# Designing a minibinder against TBCC domain-containing protein 1

The target is TBCC domain-containing protein 1 from Pleocyemata, or possibly one domain of it.

Target sequence: MYICELVDGLTAHMGDDTAPCDLKIRRCSKSNIYILQPIRNAVIHKCHDTRIVLGPVSGRIRLSECRNTTLVCAARSVVIADCRGLIVHTLTPQRPILVGGRTQGVTLAPLNIHYPRLKHHMAKAQLQSHINMWNRPLHLECGRIREVRFQLPS

Starting binder sequence: MKRFRLEFEGDYLVIYDLIKGVRKFRLDDKKKKKKLMKTLIEVITETLDPEDYEKHIKVYKEVIERMKKLQ

Co-folded model of the target and the binder:
Amino acid sequence: MYICELVDGLTAHMGDDTAPCDLKIRRCSKSNIYILQPIRNAVIHKCHDTRIVLGPVSGRIRLSECRNTTLVCAARSVVIADCRGLIVHTLTPQRPILVGGRTQGVTLAPLNIHYPRLKHHMAKAQLQSHINMWNRPLHLECGRIREVRFQLPS
Amino acid sequence: MKRFRLEFEGDYLVIYDLIKGVRKFRLDDKKKKKKLMKTLIEVITETLDPEDYEKHIKVYKEVIERMKKLQ
Repeated sequence: MYICELVDGLTAHMGDDTAPCDLKIRRCSKSNIYILQPIRNAVIHKCHDTRIVLGPVSGRIRLSECRNTTLVCAARSVVIADCRGLIVHTLTPQRPILVGGRTQGVTLAPLNIHYPRLKHHMAKAQLQSHINMWNRPLHLECGRIREVRFQLPS
Repeated sequence: MKRFRLEFEGDYLVIYDLIKGVRKFRLDDKKKKKKLMKTLIEVITETLDPEDYEKHIKVYKEVIERMKKLQ
């Protein structure tokens, strides 16, 4: 699934009994995006001032070059590269990874959404872990690694 | 299925990648430091197995420590 150049818009998809699919969201701004179905791998690139709510990601979700954007999803792996002013509500069994010296103003928080099929989609994405590492992020820069202090959203 | 295997061989780190093949880095090569560290970040960010994920982070830390000793 590919969502590209949505500006000041709304798109919403509700899945049924489908296998996880790949998702790409590129160059969206001032928008609300709801993709409530199992997802395999997701890429969110060059989005700003946008709210993105996804079904469970069985693989990796990567946000790159985004700003002033909110993400809500469960995922096996969360990677945030060269982003500014993100709010990410997640349930993830692996420590979130922040990459690059330009990555700043990232707020991580536990998953805070429910929809009727969520538990079923979590099972299809194989994300039935009681472990949530949302509060244990690592920041990787060339030649450095540090544990980042998390920020709770207000 | 494990995409990555990382091994220290003397003053080298060898990265076995089922997709991209084998890459070998000499730990005292200052000119290749950025490429090595970027490659390790790639390995970490593309690892989906929780046990391998923690192992790869440990390798990243060990590489940093070994590079400091070789300076």

All structures and effects described here are computed, and none has been confirmed by experiment.

1. Put simply, Ile41Tyr is predicted to make the binder stick less tightly than the template, the best design so far and at present the starting sequence. Ile41, in the binder's first helix, rests against the target's Val99 and Leu140. Tyrosine yields no reliable pose, perhaps because its ring is too bulky for this hydrophobic patch. Isoleucine stays.

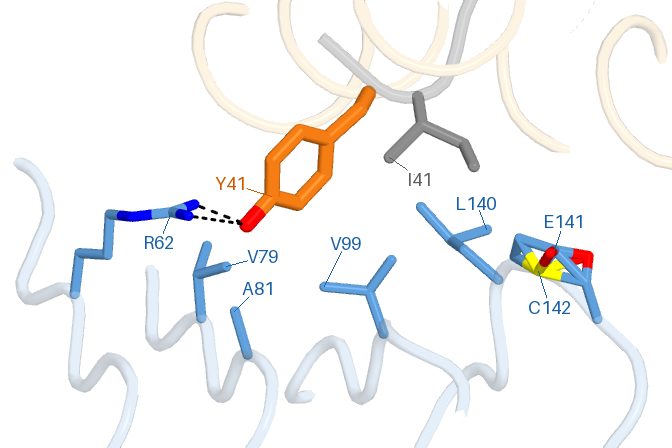
Ile41Tyr near the target's Val99 and Leu140, with the old side chain in gray, the new one in orange and target residues in blue. Dashes in these pictures mark polar contacts in a single prediction; the text goes by what most predictions agree on, which may be fewer bonds.

2. The Ile64Arg variant, modelled in complex with the target, is seemingly a weaker binder. Ile64, in the second helix, lies against the target's Gly143 and Arg144. The variant cannot be placed with confidence, but a positive charge beside Arg144 is a plausible cause. The mutation is dropped.

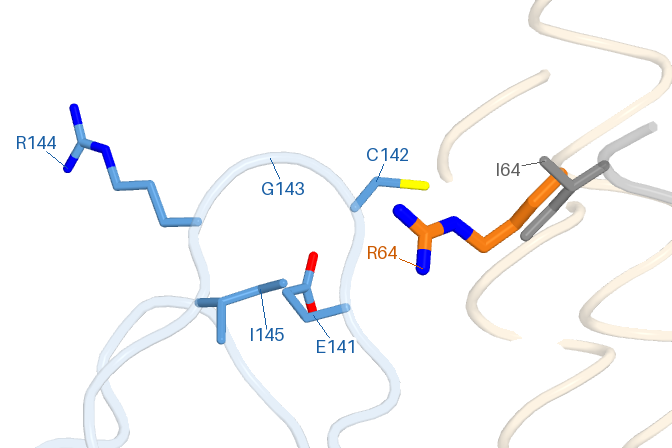
Ile64Arg beside target residues Glu141 to Ile145.

3. With Ile57Arg, the predicted affinity falls, and the template stands. Ile57, also in the second helix, makes a hydrophobic contact with the target's Leu138. Arginine gives no dependable model of the complex, which suggests that a charged group is a poor partner for this leucine.

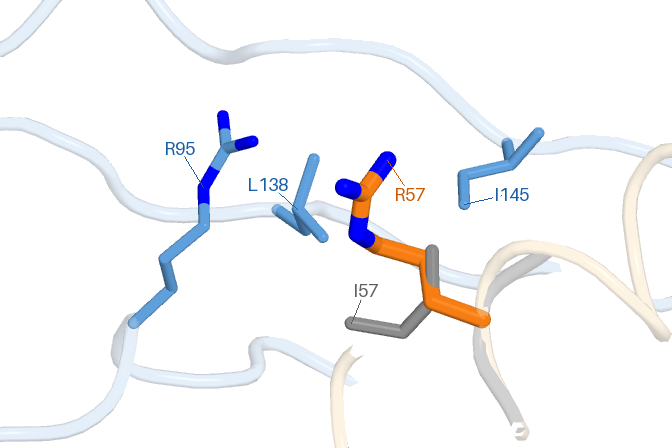
Ile57Arg laid onto the template's pose, with the target's Arg95, Leu138 and Ile145.

4. Grafting Met37Tyr onto the template greatly improves its predicted grip, and the variant becomes the new template. Both side chains reach from the first helix to the target's loop residues Cys142 and Gly143, although the binder's Tyr60 now loses its packing against Arg144. A flat, rigid ring may cover this loop better than flexible methionine, especially where glycine leaves the backbone exposed.

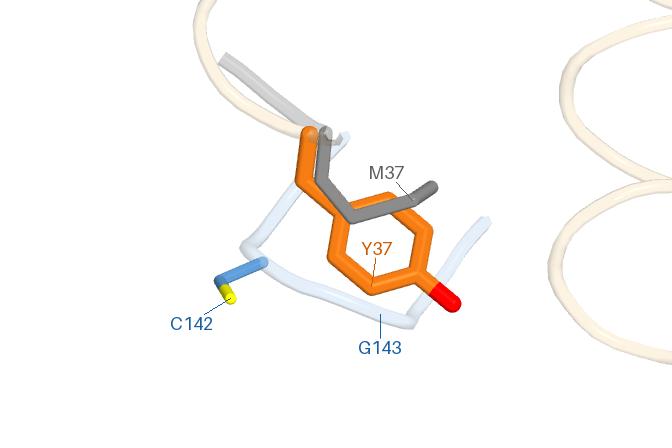
Met37Tyr with the target's Cys142 and Gly143.

5. Lys61Leu likely makes the binder far looser than the template, and is discarded. Lysine and leucine at this second-helix position both touch the target's Ile145, so the contacts do not explain the loss.

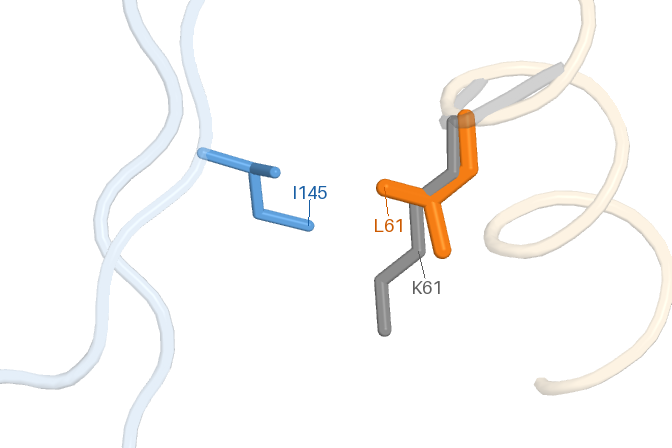
Lys61Leu with the target's Ile145.

6. Thr45Gly is predicted to make the binder stick more tightly, and is carried forward. Thr45, late in the first helix, packs against the target's Val79 and forms a backbone hydrogen bond with Arg60, whereas glycine forms one with Ser77. Elsewhere, the binder's Lys33 meets Cys142, Leu48 meets Arg76 and Thr47 gains a backbone bond to Gln94, while Ile44 leaves Leu140 and Tyr53 leaves Ile97. Removing the branched side chain may let the helix settle differently.

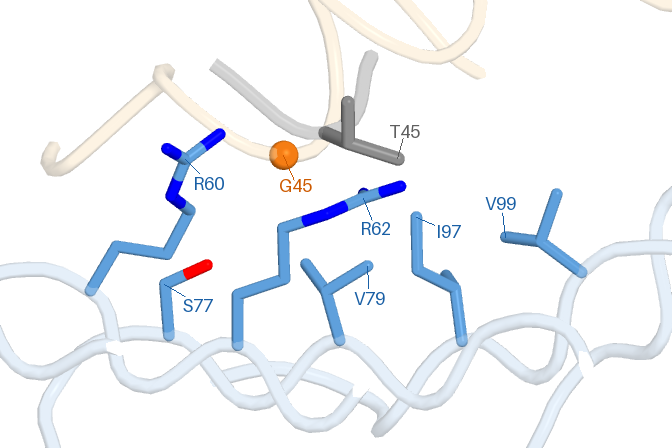
Thr45Gly with the target's Arg60, Ser77, Val79 and their neighbours.

7. In the modelled complex, the Tyr53Gln variant appears to be a stronger binder, and it takes over as the template. Like tyrosine, glutamine in the second helix lies against the target's Gln94 and Arg95 and hydrogen bonds to the Arg95 backbone. The binder's Ile41 now reaches Glu141 and Ile44 regains Leu140, while the contacts just acquired by Lys33, Gly45 and Leu48 lapse. A slimmer neutral residue may keep the bond while letting the first helix sit better.

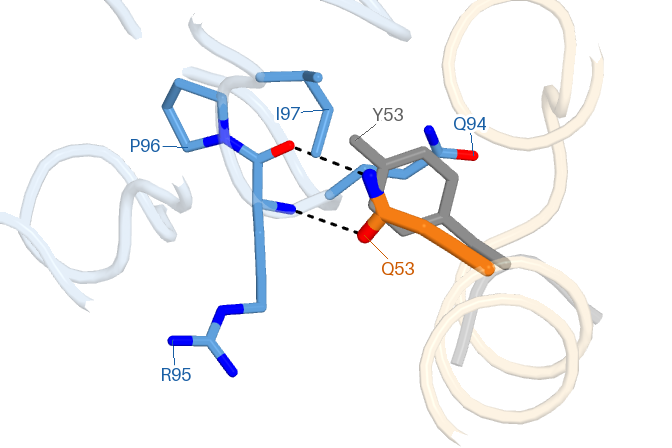
Tyr53Gln beside target residues Gln94 to Ile97.

8. With Gln53Arg, the computed affinity falls sharply, so glutamine remains. Arginine keeps the bond to the target's Arg95 backbone and adds hydrogen bonds to Ser77 and Gln94, but no longer packs against Arg95. The binder's Gly45 and Leu48 recover their contacts, yet Ile41 loses Glu141, Ile44 loses Ile97 and Asp49 loses its backbone bond to Gln94. Extra hydrogen bonds apparently cannot offset a long, positive side chain beside Arg95.

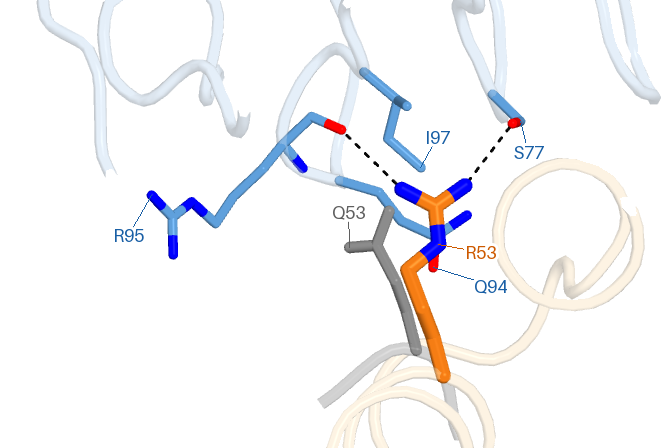
Gln53Arg with the target's Ser77, Gln94, Arg95 and Ile97.

9. Introducing Asp49Pro into the template greatly loosens its predicted grip, and the mutation is not kept. Asp49, in the loop between the helices, makes a backbone hydrogen bond with the target's Gln94. Proline only grazes Gln94, and the binder's Gln53 stops packing against Arg95. Proline lacks an amide hydrogen and restricts the backbone, either of which could break that bond.

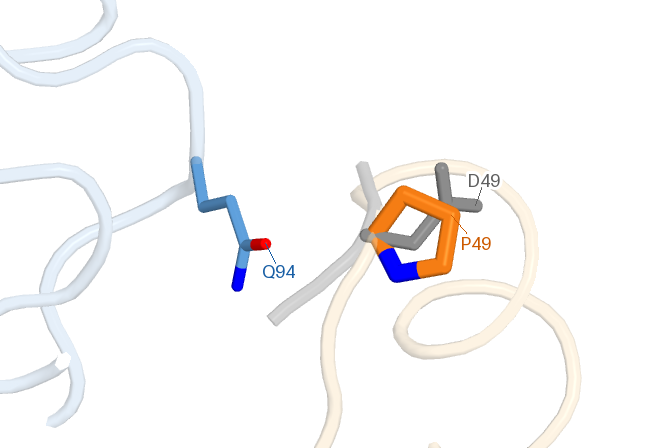
Asp49Pro with the target's Gln94.

10. Ile57Glu likely makes the binder much looser, leaving the template unchanged. Glutamate replaces the isoleucine that rests on the target's Leu138, and no trustworthy pose emerges. Since arginine also fared poorly here, the site probably needs a nonpolar side chain and disfavors either charge.

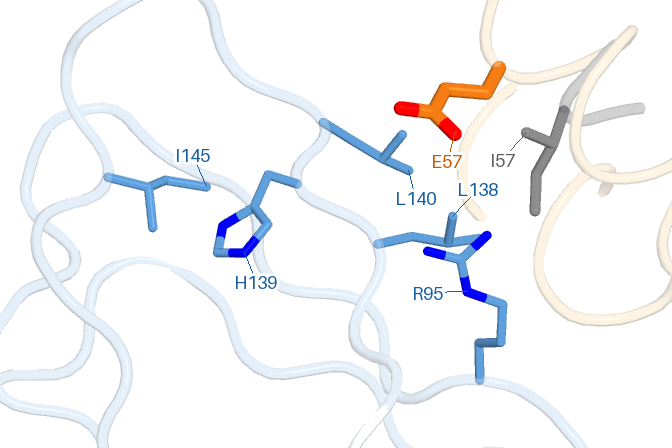
Ile57Glu with the target's Arg95, Leu138, Leu140 and Ile145.

11. Put simply, Lys61Leu, now tested on the current template, is expected to make the binder stick less tightly, and is again set aside. Contact with the target's Ile145 persists as before and offers no explanation. The penalty is smaller this time, but lysine is preferred in both backgrounds.

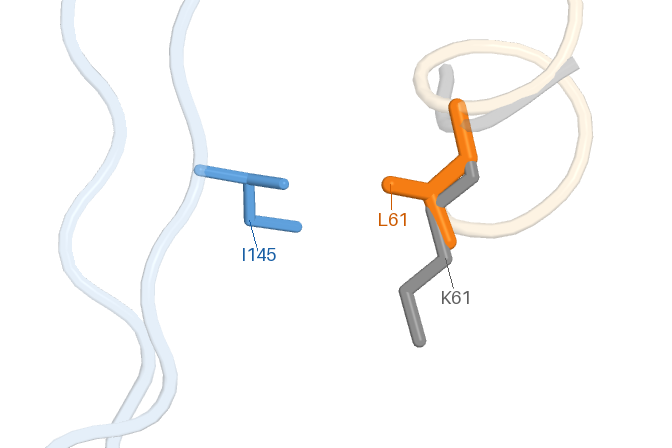
Lys61Leu on the current template, with the target's Ile145.

12. The Gly45Glu variant, modelled with the target, is seemingly no different as a binder, so glycine is retained. Gly45 only brushes the target's Arg60, Ser77 and Val79. Glutamate brings a salt bridge to Arg62, a backbone bond to Arg60 and packing against Val79 and Val99, while the binder's Tyr60 loses its bond to the Arg144 backbone. These gains may simply balance the costs of accommodating a side chain.

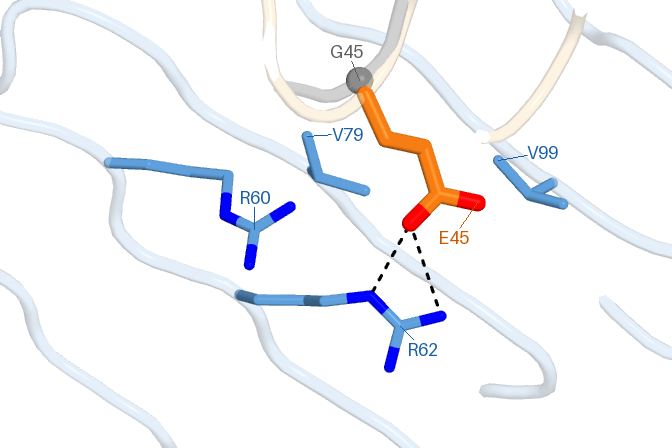
Gly45Glu with the target's Arg60, Arg62, Val79 and Val99.

13. With Lys34Arg, the predicted affinity stays about where it was, and the template keeps lysine. Both residues extend from the first helix to the target's Cys142, and the binder's Leu48 picks up Arg76 to no evident benefit. Either long, basic side chain seems adequate.

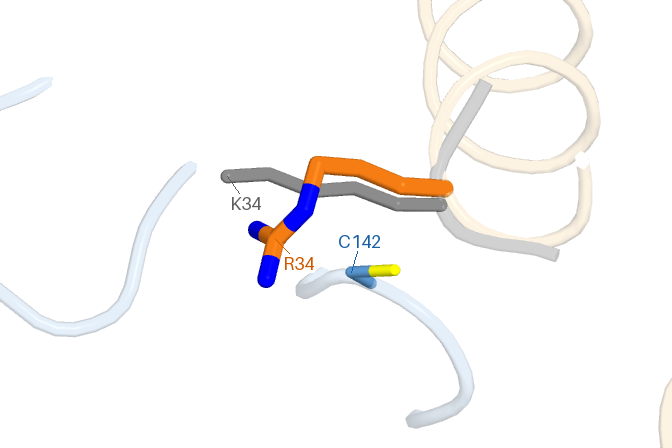
Lys34Arg with the target's Cys142.

14. Grafting Gly45Lys onto the template severely loosens its modelled grip, and glycine stays. Lysine packs against the target's Val79, which glycine scarcely reaches, but brings its positive charge close to Arg62. Because glutamate is tolerated here, repulsion is a likelier cause than size alone.

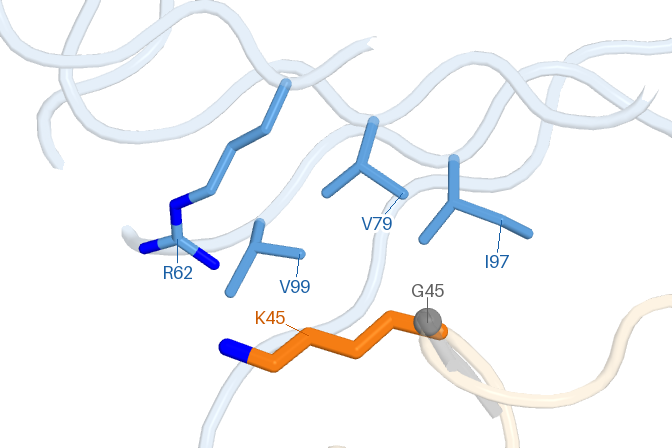
Gly45Lys with the target's Arg62, Val79, Ile97 and Val99.

15. Tyr37Phe likely makes the binder neither tighter nor looser, and is not adopted. Phenylalanine covers the target's Cys142 and Gly143 as tyrosine does, and the binder's Lys33, Gly45 and Leu48 regain contacts with Cys142, Ser77 and Arg76, respectively. The hydroxyl appears dispensable, pointing to the ring as the source of the advantage over methionine.

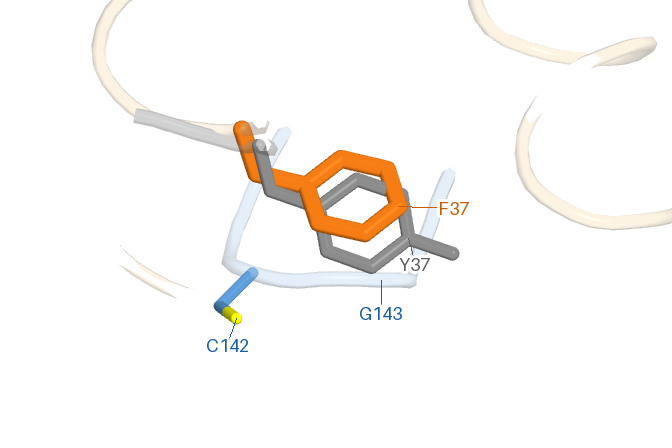
Tyr37Phe with the target's Cys142 and Gly143.

16. Tyr60His is predicted to make the binder stick far less tightly, and is rejected. From the second helix, Tyr60 packs against the target's Leu140 and Ile145 and hydrogen bonds to the backbone of Glu141, Gly143 and Arg144. Histidine gives no reliable pose, and is probably too short and polar to fill both roles.

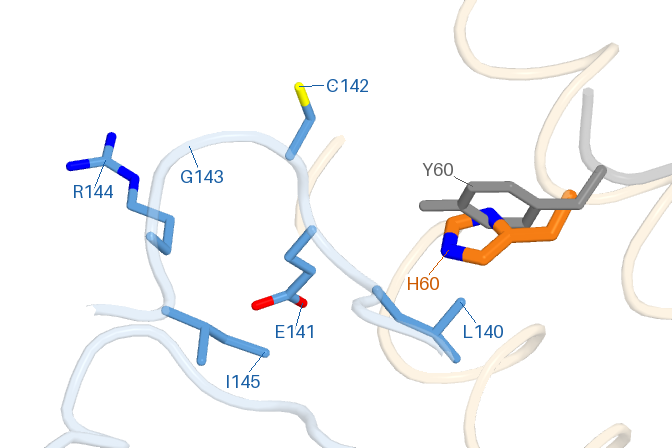
Tyr60His beside target residues Leu140 to Ile145.

The best design overall is candidate 7, which carries Met37Tyr + Thr45Gly + Tyr53Gln. It is predicted to bind far better than the starting design, with a confidently modelled interface.

Final binder sequence: MKRFRLEFEGDYLVIYDLIKGVRKFRLDDKKKKKKLYKTLIEVIGETLDPEDQEKHIKVYKEVIERMKKLQ

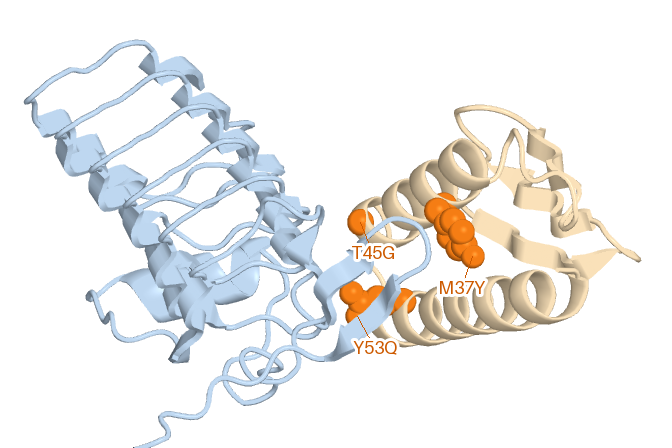
The final complex, with the target in pale blue, the binder in pale orange and the side chains that differ from the start as orange spheres.

The predictions favor a binder that covers the target's hydrophobic strand residues with branched aliphatic side chains: Ile41 on Val99 and Leu140, Ile57 on Leu138, and the untested Ile44 on Ile97 and Leu140. Around the target's Cys142–Gly143 loop, they favor an aromatic ring at binder position 37, tyrosine at 60 to bond with the backbone, isoleucine at 64, and either lysine or arginine at 34. Near the target's Gln94 and Arg95, they favor neutral glutamine at 53 and a binder loop whose backbone can hydrogen bond at 47 and 49. Beside the target's Arg60 and Arg62, position 45 accepts glycine or glutamate, while the binder's Glu46, also untested, forms a salt bridge with Arg60.

The same predictions argue against positive charge at binder positions 45, 53 and 64, all close to target arginines, and against either charge at 57. They also disfavor the bulk of tyrosine at 41, proline at 49, histidine at 60 and, for reasons the contacts leave open, leucine in place of Lys61.